The target was a glutaredoxin domain-containing protein, with this sequence: MQHVKIVVYTTPTCPYCKKAKNYFKQLGLKFKEYDVSKDQKAAERMYKKSGQLGVPVIEIGNQIVVGFDKAKIDRLLGIN

The starting design was a minibinder of 90 residues: SDKEIEREVERALKRAIRLAKKAKSEEEAFKILLRLSDTMQELVYKAKNPKKIEKIVEKYAGELKKAGKKYGMEKFDMEREVAQLIAALQ

The site combined a helical stretch of the target (Q40, A43, E44, Y47), the loop following it (G51 to P56), and a patch around T13, P15 and Y16. From the binder's helix 2, F30 lay against that helical stretch and target L53, L34 and S37 also touched L53, Q41 hydrogen-bonded to the backbone of target V55, and Y45 covered target P15 and Y16. A binder loop carrying M73, K75 and F76 met target Y47. From helix 4, R80 and E81 hydrogen-bonded to the backbone of the target loop, while Q84 and L89 reached target V66 and Y16, respectively.

Every structure and every effect on binding described here came from computation, not experiment. Each trial mutated the best design so far, called the parent, and mutations always refer to binder residues.

## Trial 1: M73->Y

Predicted affinity after M73->Y stood level with that of the parent. In the binder's loop, methionine had rested against target Y47 and L53. Tyrosine kept Y47 and hydrogen-bonded to it through the main chain, but let go of L53. Nearby, binder L33 replaced L34 against target L53, binder F30 lost target E44 and Y47, and binder D38 gained a hydrogen bond to target T13. The rigid ring seemed to redistribute contacts without net benefit, and the parent was kept.

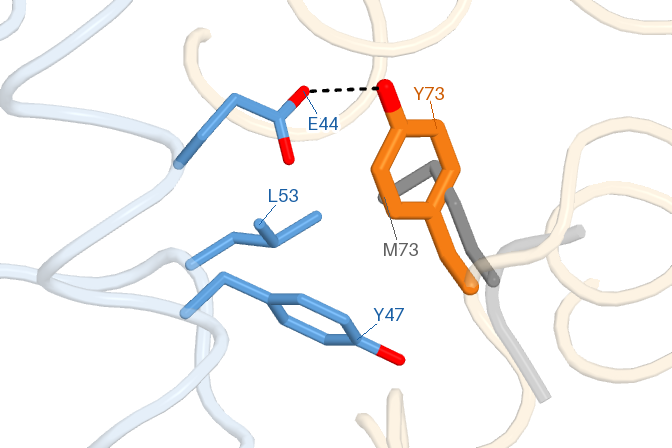
M73->Y near target E44, Y47 and L53, with the old side chain in gray, the new one in orange and the target's residues in blue. Throughout, dashed lines are the polar contacts of just the one model drawn; the text goes by what most predictions agree on, which may be fewer bonds.

## Trial 2: F76->M and R80->E

The variant with F76->M and R80->E was built from the parent. Toward the target, it was predicted to be the weaker binder. Methionine at loop position 76 preserved both the main-chain hydrogen bond to target Y47 and the contact with L53. In helix 4, however, arginine had hydrogen-bonded to the backbone of target G51, and glutamate found no lasting partner. A carboxylate cannot donate a hydrogen bond to a backbone carbonyl, which made R80->E the likelier cause, although the mutations were not tested separately. Both were discarded.

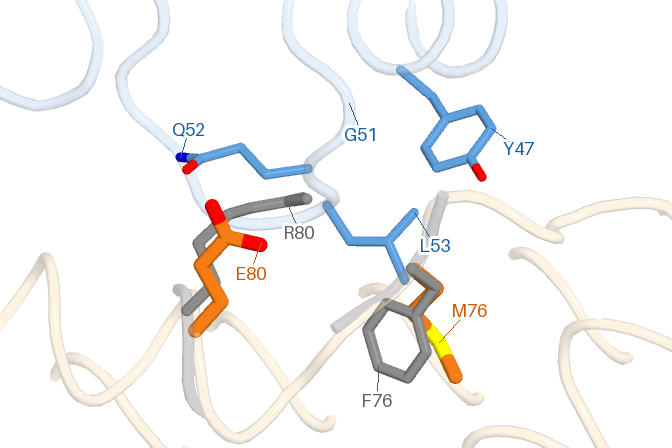
F76->M and R80->E, with target Y47, G51, Q52 and L53.

## Trial 3: Y45->M

The Y45->M variant was expected to bind about as well as the parent. Methionine in helix 2 lay against target P15 and Y16, as tyrosine had, suggesting that this patch did not require an aromatic partner. Elsewhere, binder E27 took over from F30 against target Q40, and binder L34 lost target L53. The mutation was not retained.

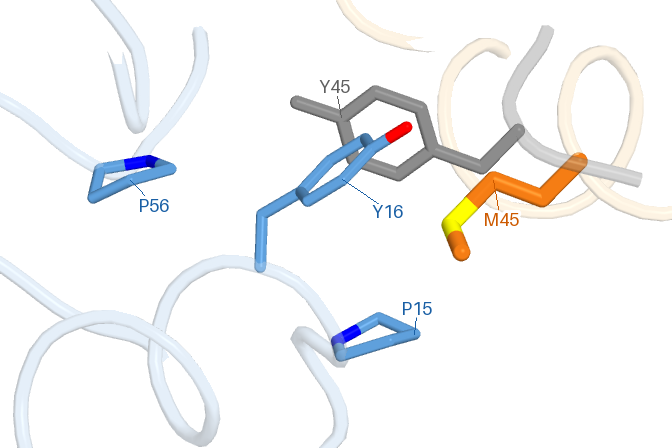
Y45->M beside target P15, Y16 and P56.

## Trial 4: D38->E, Y45->I and K75->E

With D38->E, Y45->I and K75->E together, computed affinity matched the parent's. In helix 2, the longer glutamate at 38 settled against target T11, which aspartate had only grazed, while isoleucine at 45 kept target P15 but lost Y16. In the loop, glutamate at 75 gave up lysine's packing against target Y47, yet retained the main-chain hydrogen bond to it and the contact with G51. Since a main-chain bond needs no particular side chain, this may explain why the charge reversal was tolerated. None of these mutations was kept.

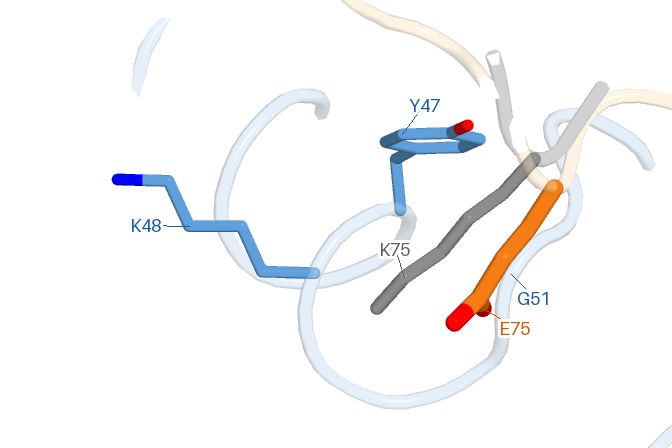
K75->E with target Y47, K48 and G51.

## Trial 5: D38->E, Y45->N and E74->R

Combining D38->E, Y45->N and E74->R gave a variant modelled as neither stronger nor weaker than the parent. This time glutamate at 38 only brushed target T11, T13 and S37, so its earlier packing appeared to depend on context. Asparagine at 45 touched target P15 but no longer Y16. Loop position 74 went from slight contact with target Y47 to a main-chain hydrogen bond, and binder E42 gained a hydrogen bond to target T13. Gains and losses may have cancelled, and the parent stayed.

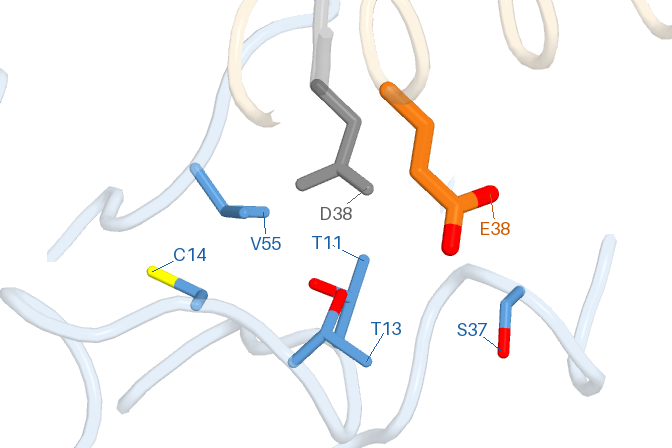
D38->E among target T11, T13, C14, S37 and V55.

## Trial 6: S37->G, E81->D and L89->N

The variant carrying S37->G, E81->D and L89->N was predicted to bind the target much as the parent did. Glycine at 37 lacked the side chain that had met target L53. The shorter aspartate at 81 still touched target Q52 but lost the hydrogen bonds to the L53 and G54 backbone, and binder M73 also lost L53. Asparagine at 89 stayed against target Y16. Meanwhile, binder Q41 gained contact with target C14 and P15 and a hydrogen bond to the Y16 backbone, perhaps offsetting the losses. The set was not carried forward.

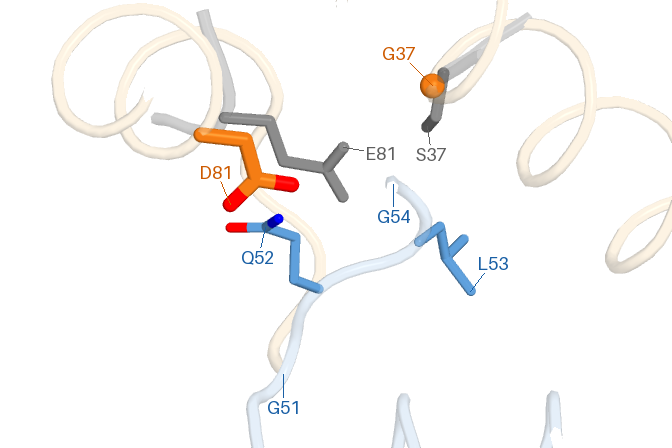
E81->D and S37->G along target G51, Q52, L53 and G54.

## Trial 7: Y45->N

Predicted affinity after Y45->N alone was on a par with the parent's. The small polar side chain made only faint contact with target P15 and Y16, where tyrosine had packed against both. Taken with the methionine and isoleucine variants, this suggested that position 45 contributed little despite lying in the interface. Tyrosine remained.

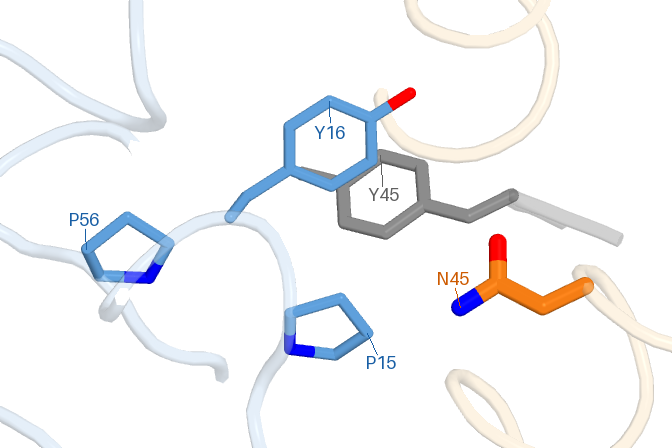
Y45->N next to target P15, Y16 and P56.

## Trial 8: K75->R

The K75->R variant, made from the same parent, was predicted to be the stronger binder. Arginine kept the main-chain hydrogen bond to target Y47 and the contact with G51. It gave up lysine's packing against Y47 but added hydrogen bonds to the backbone of target K48 and S50.

These residues lie at the end of a target helix, where carbonyl groups typically lack partners within the helix. Arginine's broad guanidinium group can donate to several at once. Since glutamate had been tolerated here in trial 4, the gain probably came from these bonds more than from positive charge as such. This variant became the parent.

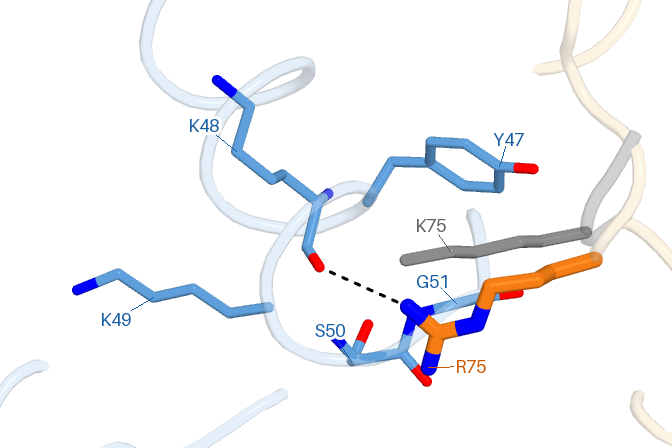
K75->R with target Y47, K48, K49, S50 and G51.

## Trial 9: E27->K and A88->Q

With E27->K and A88->Q, the design was expected to bind better than the parent. In helix 2, glutamate at 27 had merely skirted target Q40, whereas lysine formed a salt bridge with target E44, placing an opposite charge where a like charge had been. In helix 4, glutamine at 88 preserved alanine's packing and main-chain hydrogen bond with target Y16, and its longer, polar side chain also reached the backbone of target F68. Either new interaction could have helped, and the trial did not separate them. Both mutations entered the parent.

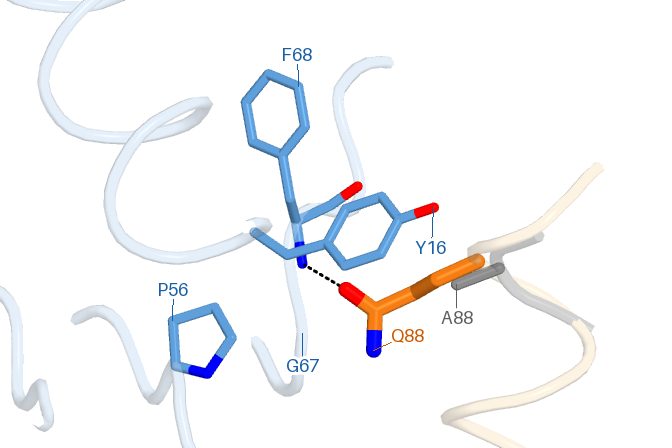
A88->Q near target Y16, P56, G67 and F68.

## Trial 10: S37->T, D38->L and L89->A

Computed affinity after S37->T, D38->L and L89->A stood above that of the parent. Threonine at 37 maintained the contact with target L53 while adding a methyl group. Aspartate at 38, which in this parent hydrogen-bonded to target T11, gave way to a leucine nestled against target T11 and S37. Alanine at 89 lost most of leucine's contact with target Y16. In addition, binder K27 gained a main-chain hydrogen bond to target Q40, binder F30 replaced K31 against that residue, and binder E42 hydrogen-bonded to target T13.

Leucine is less costly to shield from water than aspartate and is a better helix former, so it plausibly suited this part of helix 2. Even so, the improvement could be assigned only to the three mutations together, and all were carried forward.

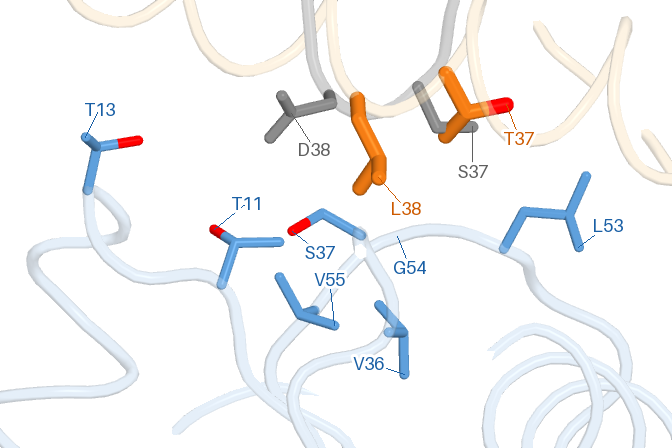
D38->L and S37->T with target T11, T13, V36, S37, L53, G54 and V55.

## Trial 11: Y45->N and Q84->N

The variant with Y45->N and Q84->N was, by prediction, neither a stronger nor a weaker binder than its parent. Asparagine at 45 kept target P15 and lost Y16. In helix 4, glutamine at 84 was by now only loosely associated with target Q52 and V66, and asparagine made a hydrogen bond to Q52. Such a bond competes with water and may have been worth little. Neither mutation was adopted.

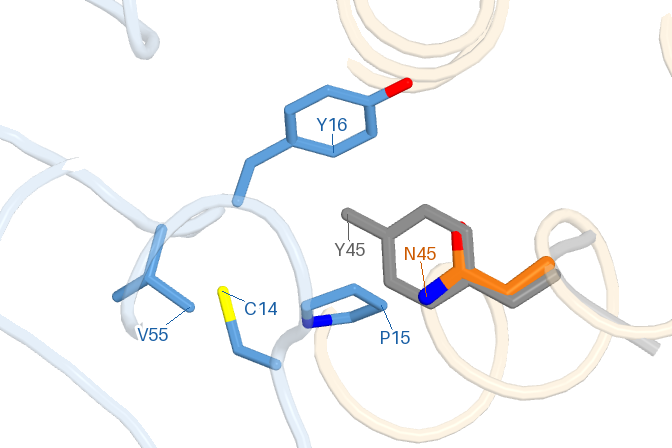
Y45->N with target C14, P15, Y16 and V55.

## Trial 12: K31->R and N49->D

The K31->R and N49->D variant was modelled as binding about as well as the parent. Arginine in helix 2, like lysine, only grazed target Q40, and neither residue at loop position 49 engaged the target consistently. Unlike at position 75, exchanging lysine for arginine produced no new hydrogen bonds. The parent was unchanged.

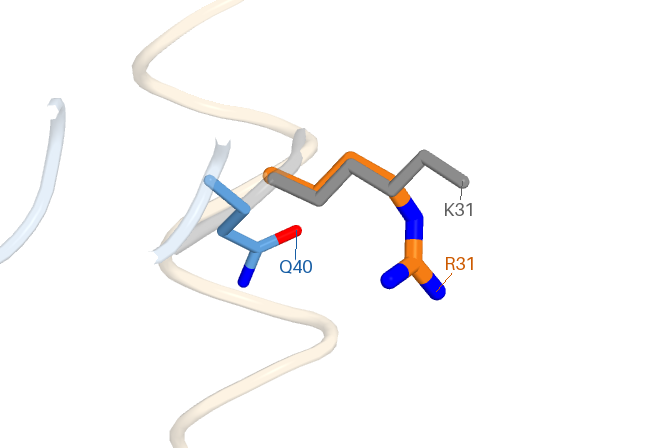
K31->R beside target Q40.

## Trial 13: E8->Q

After E8->Q, predicted affinity remained at the parent's level. Position 8 lay in helix 1, and neither side chain had a stable contact with the target. Removing a charge away from the site apparently mattered little, and the mutation was set aside.

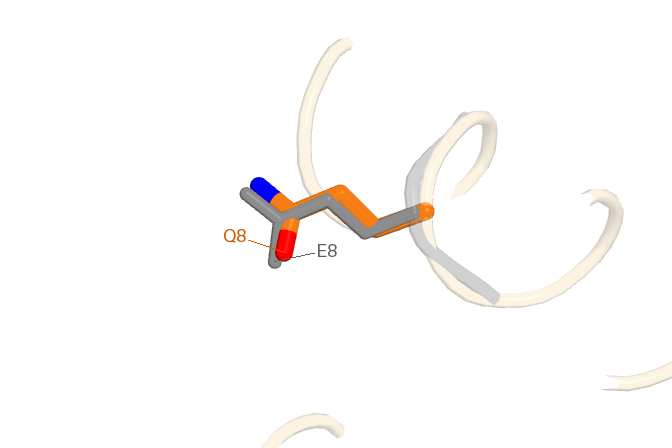
E8->Q, with no target residue near enough to be drawn.

## Trial 14: K31->R and E42->D

Introducing K31->R and E42->D gave a binder computed to be no stronger or weaker than the parent. Position 31 again stayed at the fringe of target Q40. Further along helix 2, aspartate at 42 reproduced glutamate's hydrogen bond to target T13, so either length of acidic side chain seemed able to reach it. Neither change was kept.

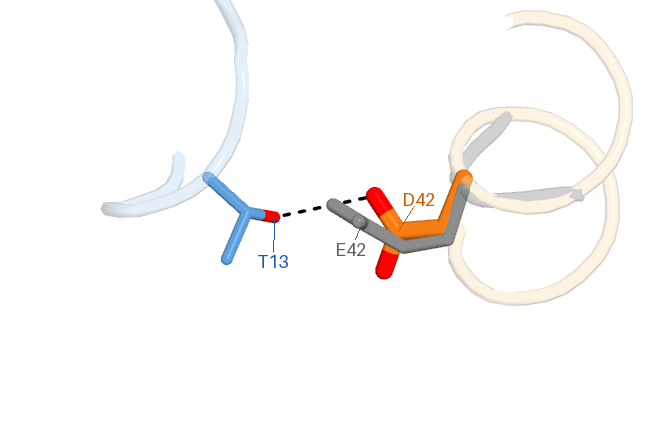
E42->D with target T13.

## Trial 15: R35->E, E81->D and A87->K

The variant with R35->E, E81->D and A87->K was expected to bind about the same as the parent. Positions 35 and 87 had no persistent target contact before or after. Aspartate at 81 kept target Q52 but lost the packing against L53 and, as in trial 6, the hydrogen bonds to the L53 and G54 backbone. Further along helix 4, Q88 gained contact with target G67, and A89 made a main-chain hydrogen bond to target Y16. These may have compensated, so the trial did not establish that E81 was dispensable. The parent was retained.

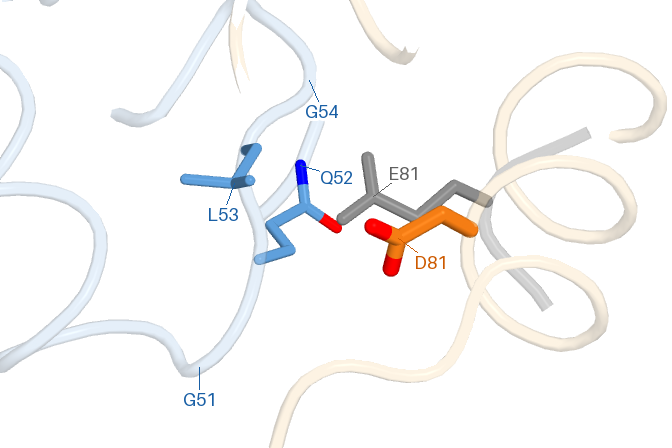
E81->D along target G51, Q52, L53 and G54.

## Trial 16: L33->K and R75->Y

Predicted affinity after L33->K and R75->Y fell below that of the parent. Position 33 in helix 2 stayed in marginal contact with target L53. Tyrosine at 75, however, lost all of arginine's steady interactions with target Y47, K48, S50 and G51, and binder M73 came away from Y47 and L53 as well. New hydrogen bonds from binder Q88 to target Q52 and from the A89 main chain to target Y16 evidently did not make up the difference. The bulky ring probably could not cap the target helix and displaced the binder's loop, although a contribution from L33->K was not excluded. Both mutations were rejected.

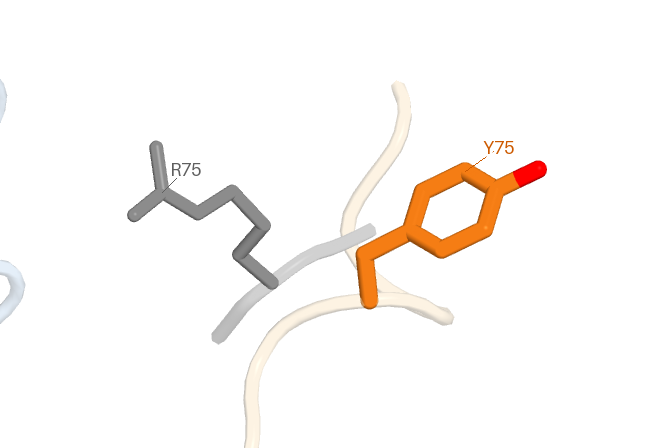
R75->Y, with the old binder laid onto the new pose and no target residue near enough to be drawn.

## The resulting design

The best design overall was the one made in trial 10: SDKEIEREVERALKRAIRLAKKAKSEKEAFKILLRLTLTMQELVYKAKNPKKIEKIVEKYAGELKKAGKKYGMERFDMEREVAQLIAQAQ

It differed from the start by E27->K, S37->T, D38->L, K75->R, A88->Q and L89->A. It was predicted to bind far better than the starting design, and its interface was modelled with confidence.

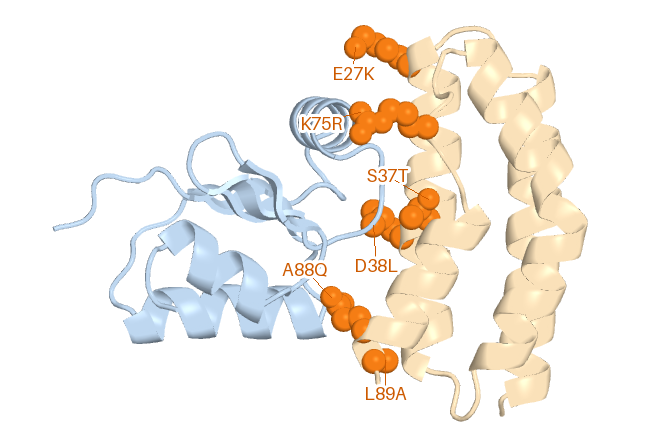
The whole final complex, with the target in pale blue, the binder in pale orange and the side chains that differ from the start as orange spheres.

## What the predictions favored

The modelled interface centered on target Y47 and L53, covered by the nonpolar binder residues F30, L34, M73 and F76, with T37 also against L53. Around this core, the predictions favored polar side chains able to reach the target's backbone. The clearest case was arginine at 75, capping target K48 and S50. Binder R80 bonded to target G51, E81 to L53 and G54, and Q41 to V55, although Q41 was never varied and shortening E81 was tolerated alongside other changes.

At the edges, the predictions favored lysine at 27 opposite target E44 together with glutamine at 88 reaching target F68. They also favored leucine at 38 against target T11 and S37, in combination with threonine at 37 and alanine at 89. Position 45 accepted aromatic, aliphatic and polar residues, position 42 accepted either acid, and changes away from the site brought no evident gain. The substitutions to avoid, each inferred from a double mutant with weaker predicted binding, were tyrosine at 75 and glutamate at 80, both of which removed an arginine hydrogen-bonded to the target's backbone.